# Substitutions in a minibinder against a Glossina PLAT domain-containing protein

The target was a PLAT domain-containing protein from Glossina.

Target sequence: MISNKTLAKIAVYVSVAGISSVMYMRWKIQERIRNTDYFRLAFSALRGHRGAVNLLGEPIKDMGFDISDPKRNQCDGQTAQFEVAVKGSKNRGTMYFWATRTNETGWLLNRLELEIKAEPDKRFILKKPISESSSPTASLQE

Starting minibinder: DDREILKEFYKFLVKLHYSLLKSIAKQYKEENGDDSLEKLVDEFYSSIDGEDDEKKFFYFNILQGIIIAIIIKNN

Modelled complex:
């Protein structure tokens, strides 16, 4: 029969190991997503957009994202949607992007938006989806 | 996918923590004639049954701390 002191020590070790393992797994998942083509495309587009660079300031860095929220941050292998905290030398904000897989090795960035922390009621559209871009006069038909 | 693996890992950790706390509570009962910790573990497990496994894992870590403190205080 194992003593209560020994069982308590085992429980503490299991807790510490479990918490450490979860933190490592979460970090590793974030790193994997950061190295994906769709994530790199989004940041390349953000860093290449003059308005975004003027708003955020260089250098623009990712500040992380919540992997536990599948409604806001997801990739199902065919589509990717993320809300990524970003910072620059001038401002902090949130980058919103939507991407779709074009083939087994390719991705297309469909939509890119930026929200600045200082102006949370405004969202800057940096890239419109192709379907929205193809009908810019629809709002003027009335 | 990676989120599914993490969910399965939380599920495993919850089962492991429950088994450990249950064993501790049973031994406490045998040594002290007091089933209060076993009742606490069972009632706690029932009360969180509707929660997702990530929350269950963190709740069980809190419960573990409480149980260890009770055992240390009473020994």
């Amino acid at each position: 029969m194992i003593s209560n002191k020994t069982l308590a020590k085992i429980a503490v070790y299991v807790s510490v190991a479990g918490i450490s393992s979860v933190m490592y797994m979460r970090w590793k998942i974030q790193e994997r997503i950061r190295n994906t083509d769709y994530f790199r495309l989004a940041f390349s587009a953000l860093r290449g957009h003059r308005g975004a660079v003027n708003l955020l300031g260089e250098p623009i860095k990712d500040m992380g994202f919540d992997i536990s929220d599948p409604k806001r941050n997801q990739c199902d292998g065919q589509t990717a949607q993320f809300e990524v905290a970003v910072k620059g030398s001038k401002n902090r904000g949130t980058m919103y992007f939507w991407a779709t897989r074009t083939n087994e090795t390719g991705w297309l960035l469909n939509r890119l938006e930026l929200e600045i922390k200082a102006e949370p009621d405004k969202r800057f559209i940096l890239k419109k989806p192709i379907s929205e871009s193809s009908s810019p006069t629809a709002s003027l038909q009335e | 996918d990676d989120r599914e693996i993490l969910k399965e890992f939380y599920k495993f950790l919850v089962k492991l923590h429950y088994s450990l706390l249950k064993s501790i509570a049973k031994q406490y009962k045998e040594e002290n004639g007091d089933d209060s910790l076993e009742k606490l573990v069972d009632e706690f497990y029932s009360s969180i049954d509707g929660e997702d496994d990530e929350k269950k894992f963190f709740y069980f870590n809190i419960l573990q701390g409480i149980i260890i403190a009770i055992i240390i205080k009473n020994n």

All structures were computer models, and the effects on binding were predicted by scoring their interfaces rather than measured.

## Leucine 6 to methionine and isoleucine 24 to asparagine

The first candidate changed the binder's leucine 6 to methionine and isoleucine 24 to asparagine, and was predicted to impair binding. In the binder's first helix, Leu6 had rested on target Met25 and Ile29, and Ile24 on target Leu7. The variant could not be placed reliably. A polar amide facing leucine was a plausible liability, but neither substitution was tested alone, and the starting design remained the current lead.

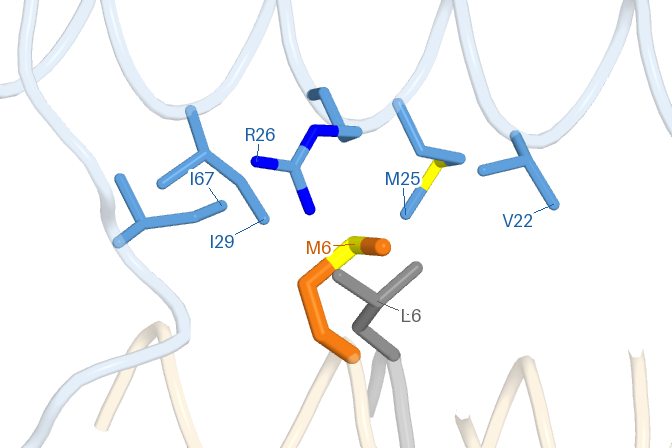
Leucine 6 to methionine near target Met25 and Ile29, with the old side chain gray, the new one orange and target residues blue. Throughout, dashed lines are the polar contacts of just the one model drawn; only those that persist from model to model count as bonds in the text.

## Leucine 16 to valine

Changing leucine 16 to valine was computed to be neutral. Leu16, in the first helix, had packed against target Val14, which the shorter valine only grazed. Close packing here seemed dispensable, and the current lead kept its leucine.

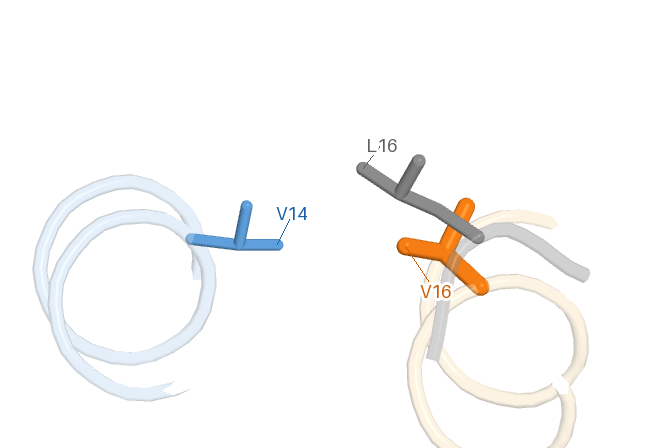
Leucine 16 to valine beside target Val14.

## Leucine 20 to isoleucine

One helical turn along, leucine 20 to isoleucine left the score essentially level. Leu20 had touched target Val14, and isoleucine reached both Val14 and Ala11. Either hydrophobic isomer apparently suited this nonpolar patch, so the substitution was not adopted.

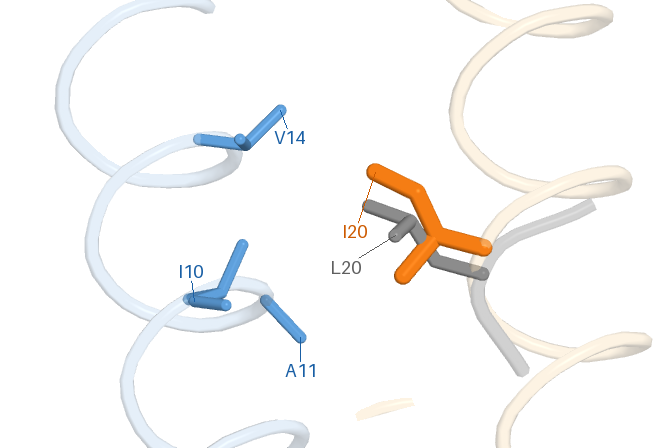
Leucine 20 to isoleucine with target Ile10, Ala11 and Val14.

## Glutamate 31 to tyrosine

The calculation disfavored glutamate 31 to tyrosine. Glu31, late in the first helix, had only brushed target Asn4, and the tyrosine variant had no dependable binding pose. So faint a contact did not explain the loss. Glutamate stayed.

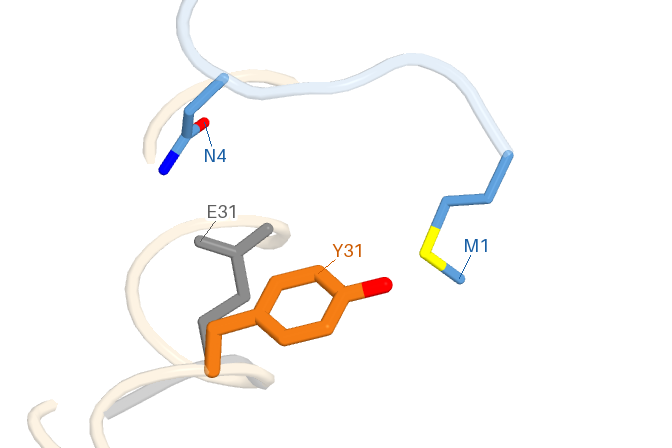
Glutamate 31 to tyrosine near target Met1 and Asn4, with the variant laid onto the earlier pose.

## Aspartate 2 to serine and glutamate 54 to arginine

A candidate combining aspartate 2 to serine with glutamate 54 to arginine was inferior by the score and was dropped. Binder Asp2 had lain against target Ile29 and formed a salt bridge with Arg32, while Glu54, in the binder's third helix, had paired with target Arg26. No convincing complex emerged for the variant. Removing one negative charge and reversing the other probably spoiled the match to these arginines, though the separate costs were unknown.

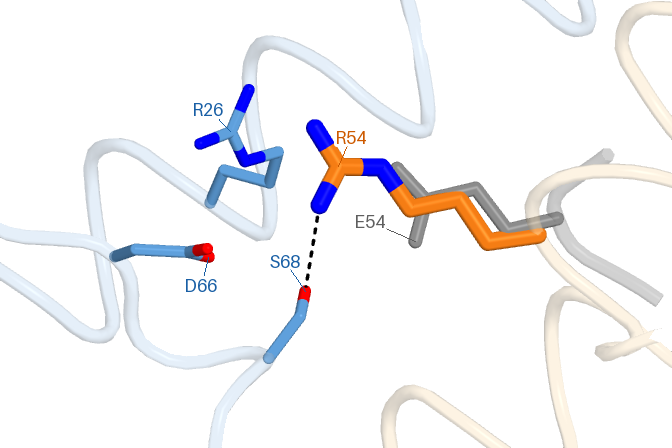
Glutamate 54 to arginine with target Arg26, Asp66 and Ser68.

## Glutamate 31 to leucine

Glutamate 31 to leucine was computed to be unfavorable. The glancing contact with target Asn4 again gave way to an uncertain pose. Like tyrosine, leucine removed a charge at the interface rim, so glutamate may have mattered for electrostatics or helix stability, although the contacts showed no cause. The current lead stood.

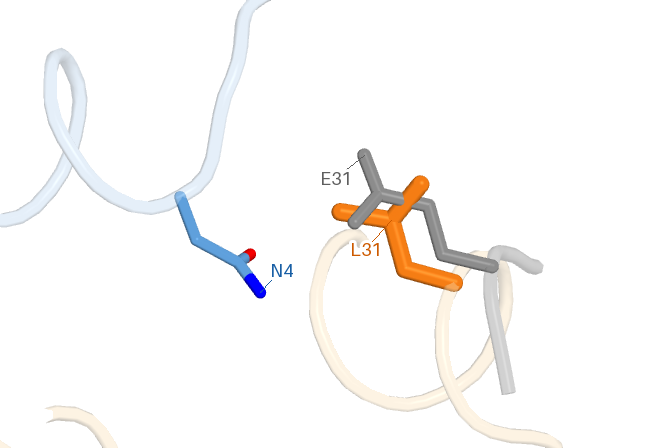
Glutamate 31 to leucine beside target Asn4.

## Isoleucine 24 to methionine

Isoleucine 24 to methionine was predicted to improve binding. Ile24 had packed on target Leu7, and methionine kept that contact while extending to Ala8. Its longer, unbranched side chain probably fitted this hydrophobic stretch of the target helix more closely. This candidate became the current lead.

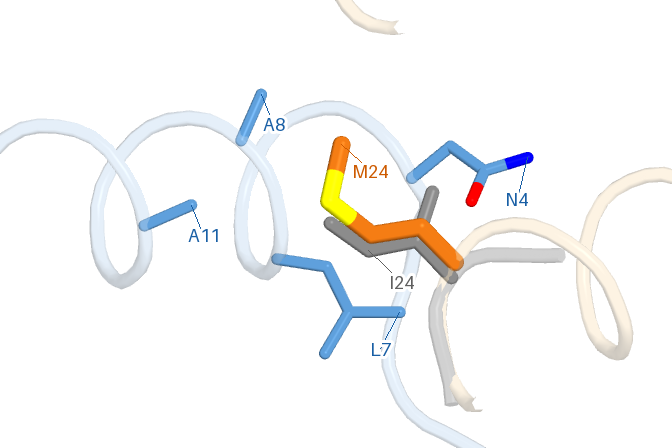
Isoleucine 24 to methionine with target Asn4, Leu7, Ala8 and Ala11.

## Leucine 6 to arginine and leucine 20 to asparagine

Together, leucine 6 to arginine and leucine 20 to asparagine were strongly disfavored by the calculation. In the current lead, Leu6 covered target Met25 and Ile29, and Leu20 covered Ala11 and Val14. The variant's placement was unreliable. Burying a charge and an amide against these nonpolar patches would cost hydration with little in return, a likely reason, though either substitution could have dominated. Both leucines were retained.

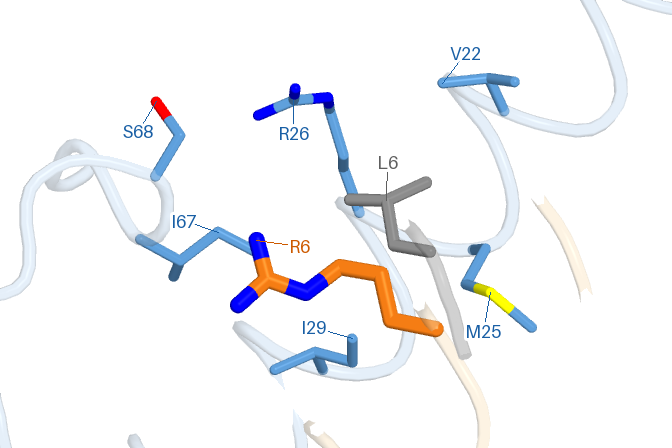
Leucine 6 to arginine near target Val22, Met25, Arg26 and Ile29.

## Arginine 3 to isoleucine

Arginine 3 to isoleucine was superior by the score, and by a wide margin. Near the start of the first helix, Arg3 had hydrogen-bonded to the backbone of target Ile67 and Asn73. Isoleucine gave up those bonds and packed against target Ile29, while binder Leu6 gained contact with Val22. Hydrophobic packing on the target helix appeared to be worth more than polar bonds made by a long, flexible side chain. The current lead now carried Ile3 and Met24.

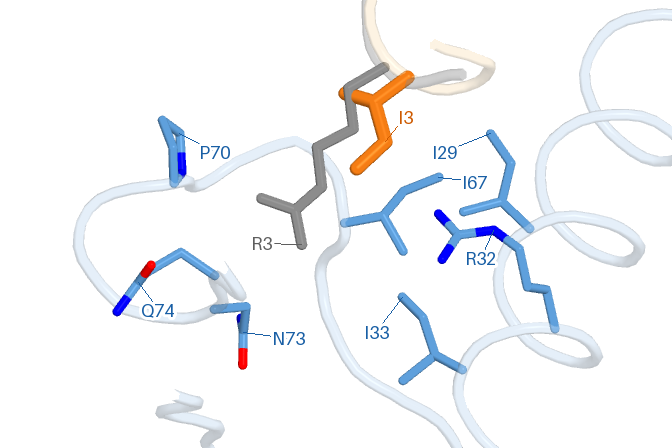
Arginine 3 to isoleucine with target residues including Ile29, Arg32, Ile67 and Asn73.

## Isoleucine 3 to serine and methionine 24 to glutamine

Pairing isoleucine 3 to serine with methionine 24 to glutamine was predicted to impair binding severely. Ile3 had engaged target Ile29, and Met24 had engaged Leu7 and Ala8. With both made polar, the model found no trustworthy pose. The likely cause was lost hydrophobic packing at opposite ends of the target helix, in unknown shares. Neither substitution was kept.

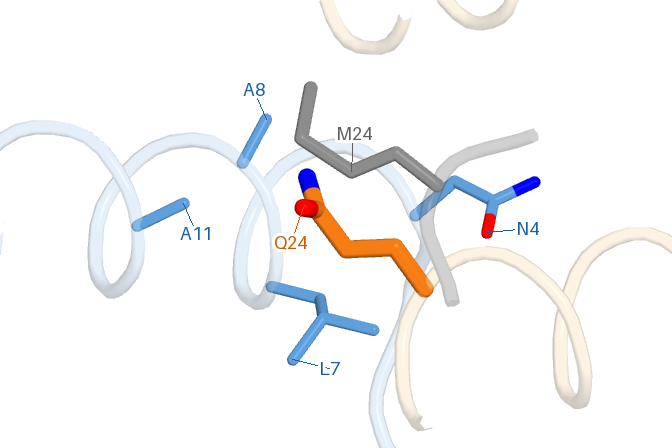
Methionine 24 to glutamine with target Asn4, Leu7, Ala8 and Ala11.

## Leucine 13 to phenylalanine and leucine 16 to aspartate

Leucine 13 to phenylalanine, made with leucine 16 to aspartate, was computed to be highly unfavorable. Midway along the first helix, Leu13 had sat over target Gly18 and Leu16 against Val14. The variant's binding mode was unresolved. The ring might have crowded the close approach that glycine allows, or the carboxylate might have been poorly tolerated beside valine. The current lead was unchanged.

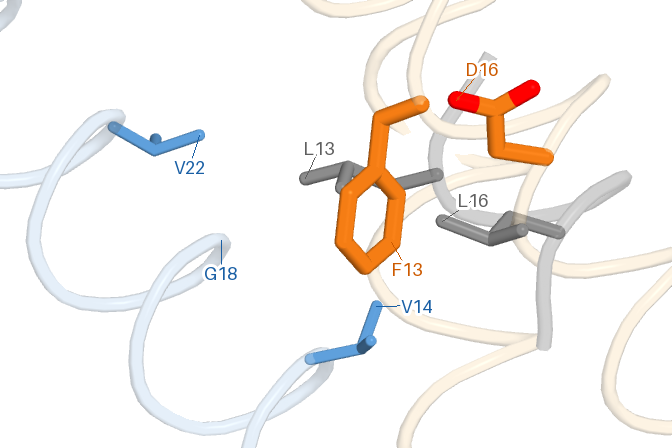
Leucine 13 to phenylalanine and leucine 16 to aspartate with target Val14, Gly18 and Val22.

## Phenylalanine 57 to aspartate

On its own, phenylalanine 57 to aspartate was far inferior by the score. From the third helix, Phe57 had packed on target Gly18 and Ile19. Aspartate made no persistent contact with the target, and the binder adopted a different pose. This suggested that the large nonpolar ring helped fix the binder's position in a way a small, charged group could not. Phe57 stayed.

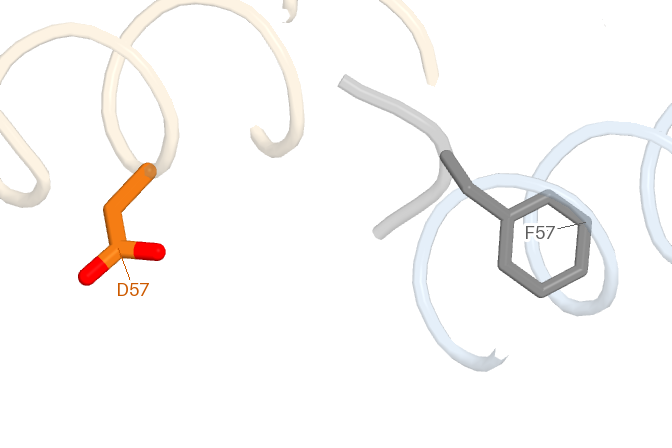
Phenylalanine 57 to aspartate, with the old binder laid onto the new pose and no target residue close enough to draw.

## Serine 23 to alanine

The calculation was indifferent to serine 23 to alanine. Both small side chains touched target Leu7 from the first helix, implying that the hydroxyl contributed little. The current lead kept serine.

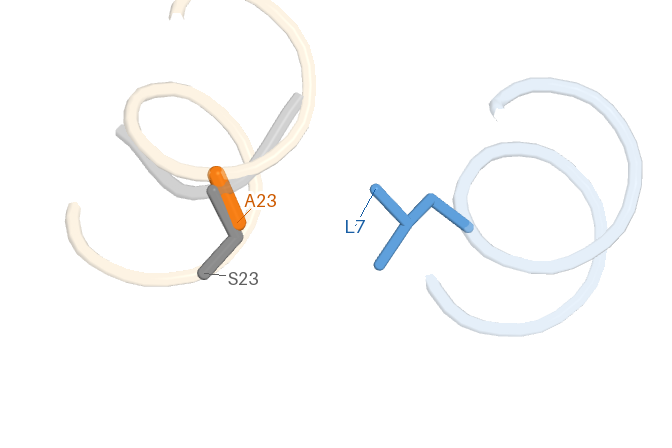
Serine 23 to alanine beside target Leu7.

## Glutamate 31 to proline

Glutamate 31 to proline was predicted to impair binding greatly, and was discarded. Glutamate had scarcely reached target Asn4, yet the variant could not be positioned with confidence. Proline removed the charge, as tyrosine and leucine had, and it also lacks the backbone hydrogen that a helix needs. Distortion of the first helix could have accounted for the larger penalty.

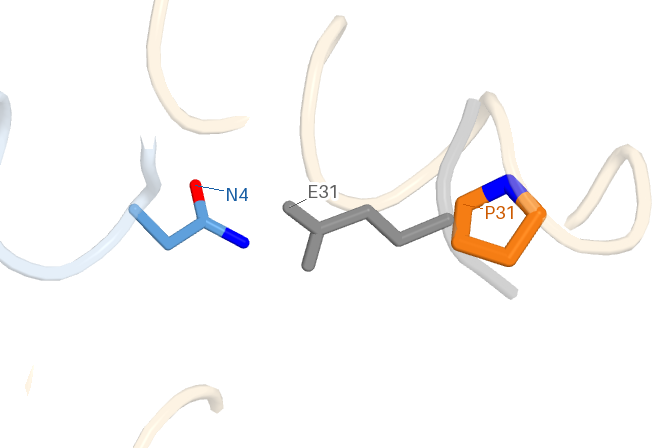
Glutamate 31 to proline near target Asn4, with the variant laid onto the earlier pose.

## Glutamine 27 to asparagine

Shortening glutamine 27 to asparagine made no appreciable difference to predicted binding. Gln27, in the first helix, had rested against target Asn4. Asparagine hydrogen-bonded to Asn4 and to the backbone of target Ile2. Binder Met24 also gained a backbone hydrogen bond with Asn4, and His17 reached target Val14. New bonds at this edge may merely have replaced bonds to water, and the substitution was not carried forward.

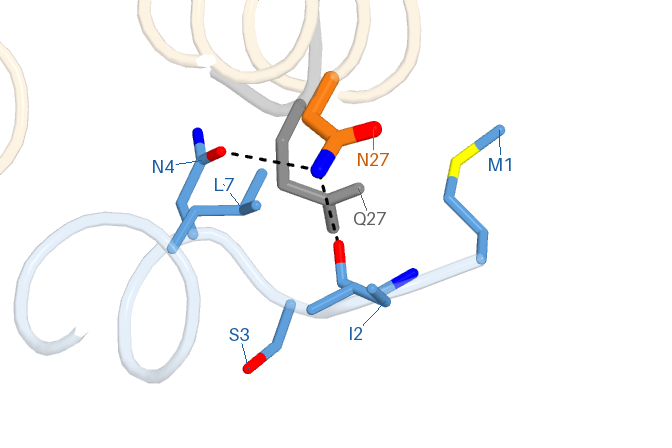
Glutamine 27 to asparagine with target Met1, Ile2, Ser3, Asn4 and Leu7.

## Leucine 13 to phenylalanine and isoleucine 71 to leucine

The candidate with leucine 13 to phenylalanine and isoleucine 71 to leucine was heavily disfavored by the calculation and set aside. Phe13 kept leucine's contact with target Gly18 and added Val14, while in the third helix Leu71 nearly lost isoleucine's contact with target Asn4. Binder Gln27 gained target Ser3 and a hydrogen bond to the Ile2 backbone, and Phe57 reached Val22. These added contacts did not explain the decline. Both candidates containing Phe13 had fared poorly, which cast suspicion on the ring, but it was never tested alone.

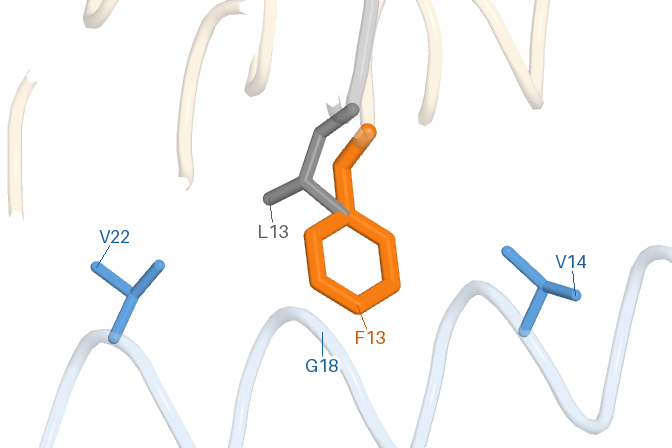
Leucine 13 to phenylalanine with target Val14, Gly18 and Val22.

## Aspartate 1 to serine and asparagine 61 to glutamine

Aspartate 1 to serine, together with asparagine 61 to glutamine, was computed to be favorable. Neither residue at the binder's N-terminus made lasting contact with the target. In the third helix, Gln61 preserved the hydrogen bond that Asn61 had made to target Ser15. The longer amide may have reached it more comfortably, but the contacts were unchanged and neither substitution could be credited alone. Both passed into the current lead.

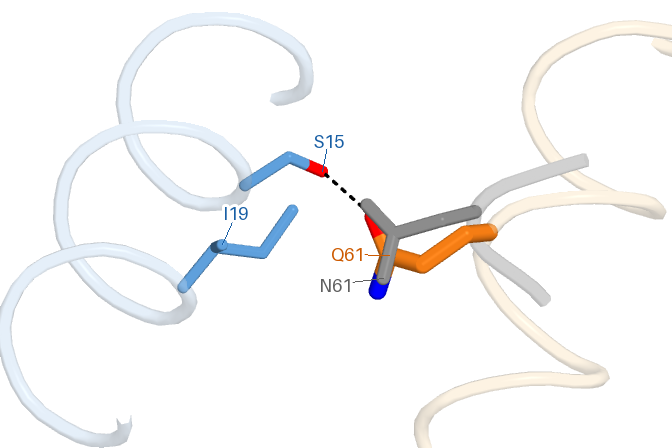
Asparagine 61 to glutamine with target Ser15 and Ile19.

## Methionine 24 to isoleucine and glutamine 64 to aspartate

Methionine 24 to isoleucine, combined with glutamine 64 to aspartate, was predicted to impair binding sharply. Gln64, in the third helix, had packed on target Ala11 and hydrogen-bonded to its backbone and to Ser15. Aspartate, shorter and unable to donate such bonds, merely touched Ser15. Ile24 kept target Leu7 but traded Ala8 for Ile10 and Ala11.

Farther along the interface, binder Ile3 moved from target Ile29 to Ser68, and Leu6 left Val22 and Met25 while gaining Arg26 and Ile67. Isoleucine at position 24 had already proved inferior to methionine by the score, and the lost hydrogen bonds probably added to the cost. The current lead was retained.

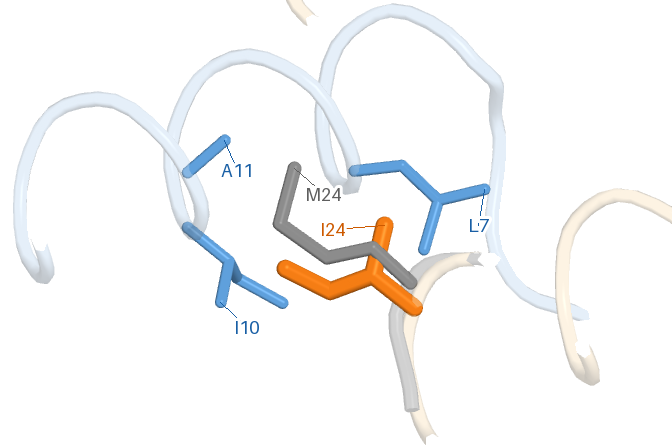
Methionine 24 to isoleucine with target Leu7, Ile10 and Ala11, with the old binder laid onto the new pose.

## The final design

The best design overall carried aspartate 1 to serine, arginine 3 to isoleucine, isoleucine 24 to methionine and asparagine 61 to glutamine. It was far superior to the starting design by the score, and its interface was modelled with confidence.

Final sequence: SDIEILKEFYKFLVKLHYSLLKSMAKQYKEENGDDSLEKLVDEFYSSIDGEDDEKKFFYFQILQGIIIAIIIKNN

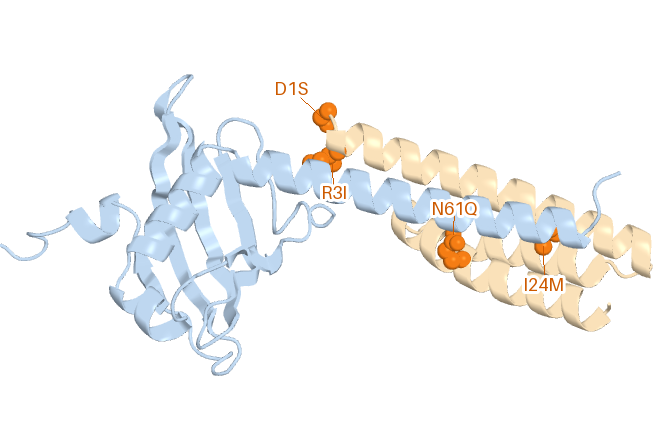
The final complex, with the target pale blue, the binder pale orange and side chains that differ from the start as orange spheres.

## What the predictions favored against this target

The predictions favored nonpolar cover along the target helix from Leu7 to Ile29. The clearest gains came from binder Ile3 against target Ile29 and Met24 against Leu7 and Ala8. Between them, Leu6, Phe9 and Tyr10 covered the patch around target Val22 and Met25, Leu13 lay over Gly18, and Leu16 and Leu20 met Val14. From the third helix, Phe57 supplied a large hydrophobic group at target Ile19, and Ile68 met Ala8.

The favored design matched polar groups to specific partners: binder Gln61 and Gln64 hydrogen-bonded to target Ser15, and acidic Asp2 and Glu54 paired with Arg32 and Arg26. Conservative substitutions at binder positions 16, 20, 23 and 27 made little predicted difference.

The calculations argued against aspartate at binder position 57 and against tyrosine, leucine or especially proline in place of Glu31. On evidence from paired substitutions only, they also discouraged polar or charged replacements at positions 3, 6, 16, 20 and 24, phenylalanine at 13, aspartate at 64, and giving up the acids that faced the target's arginines.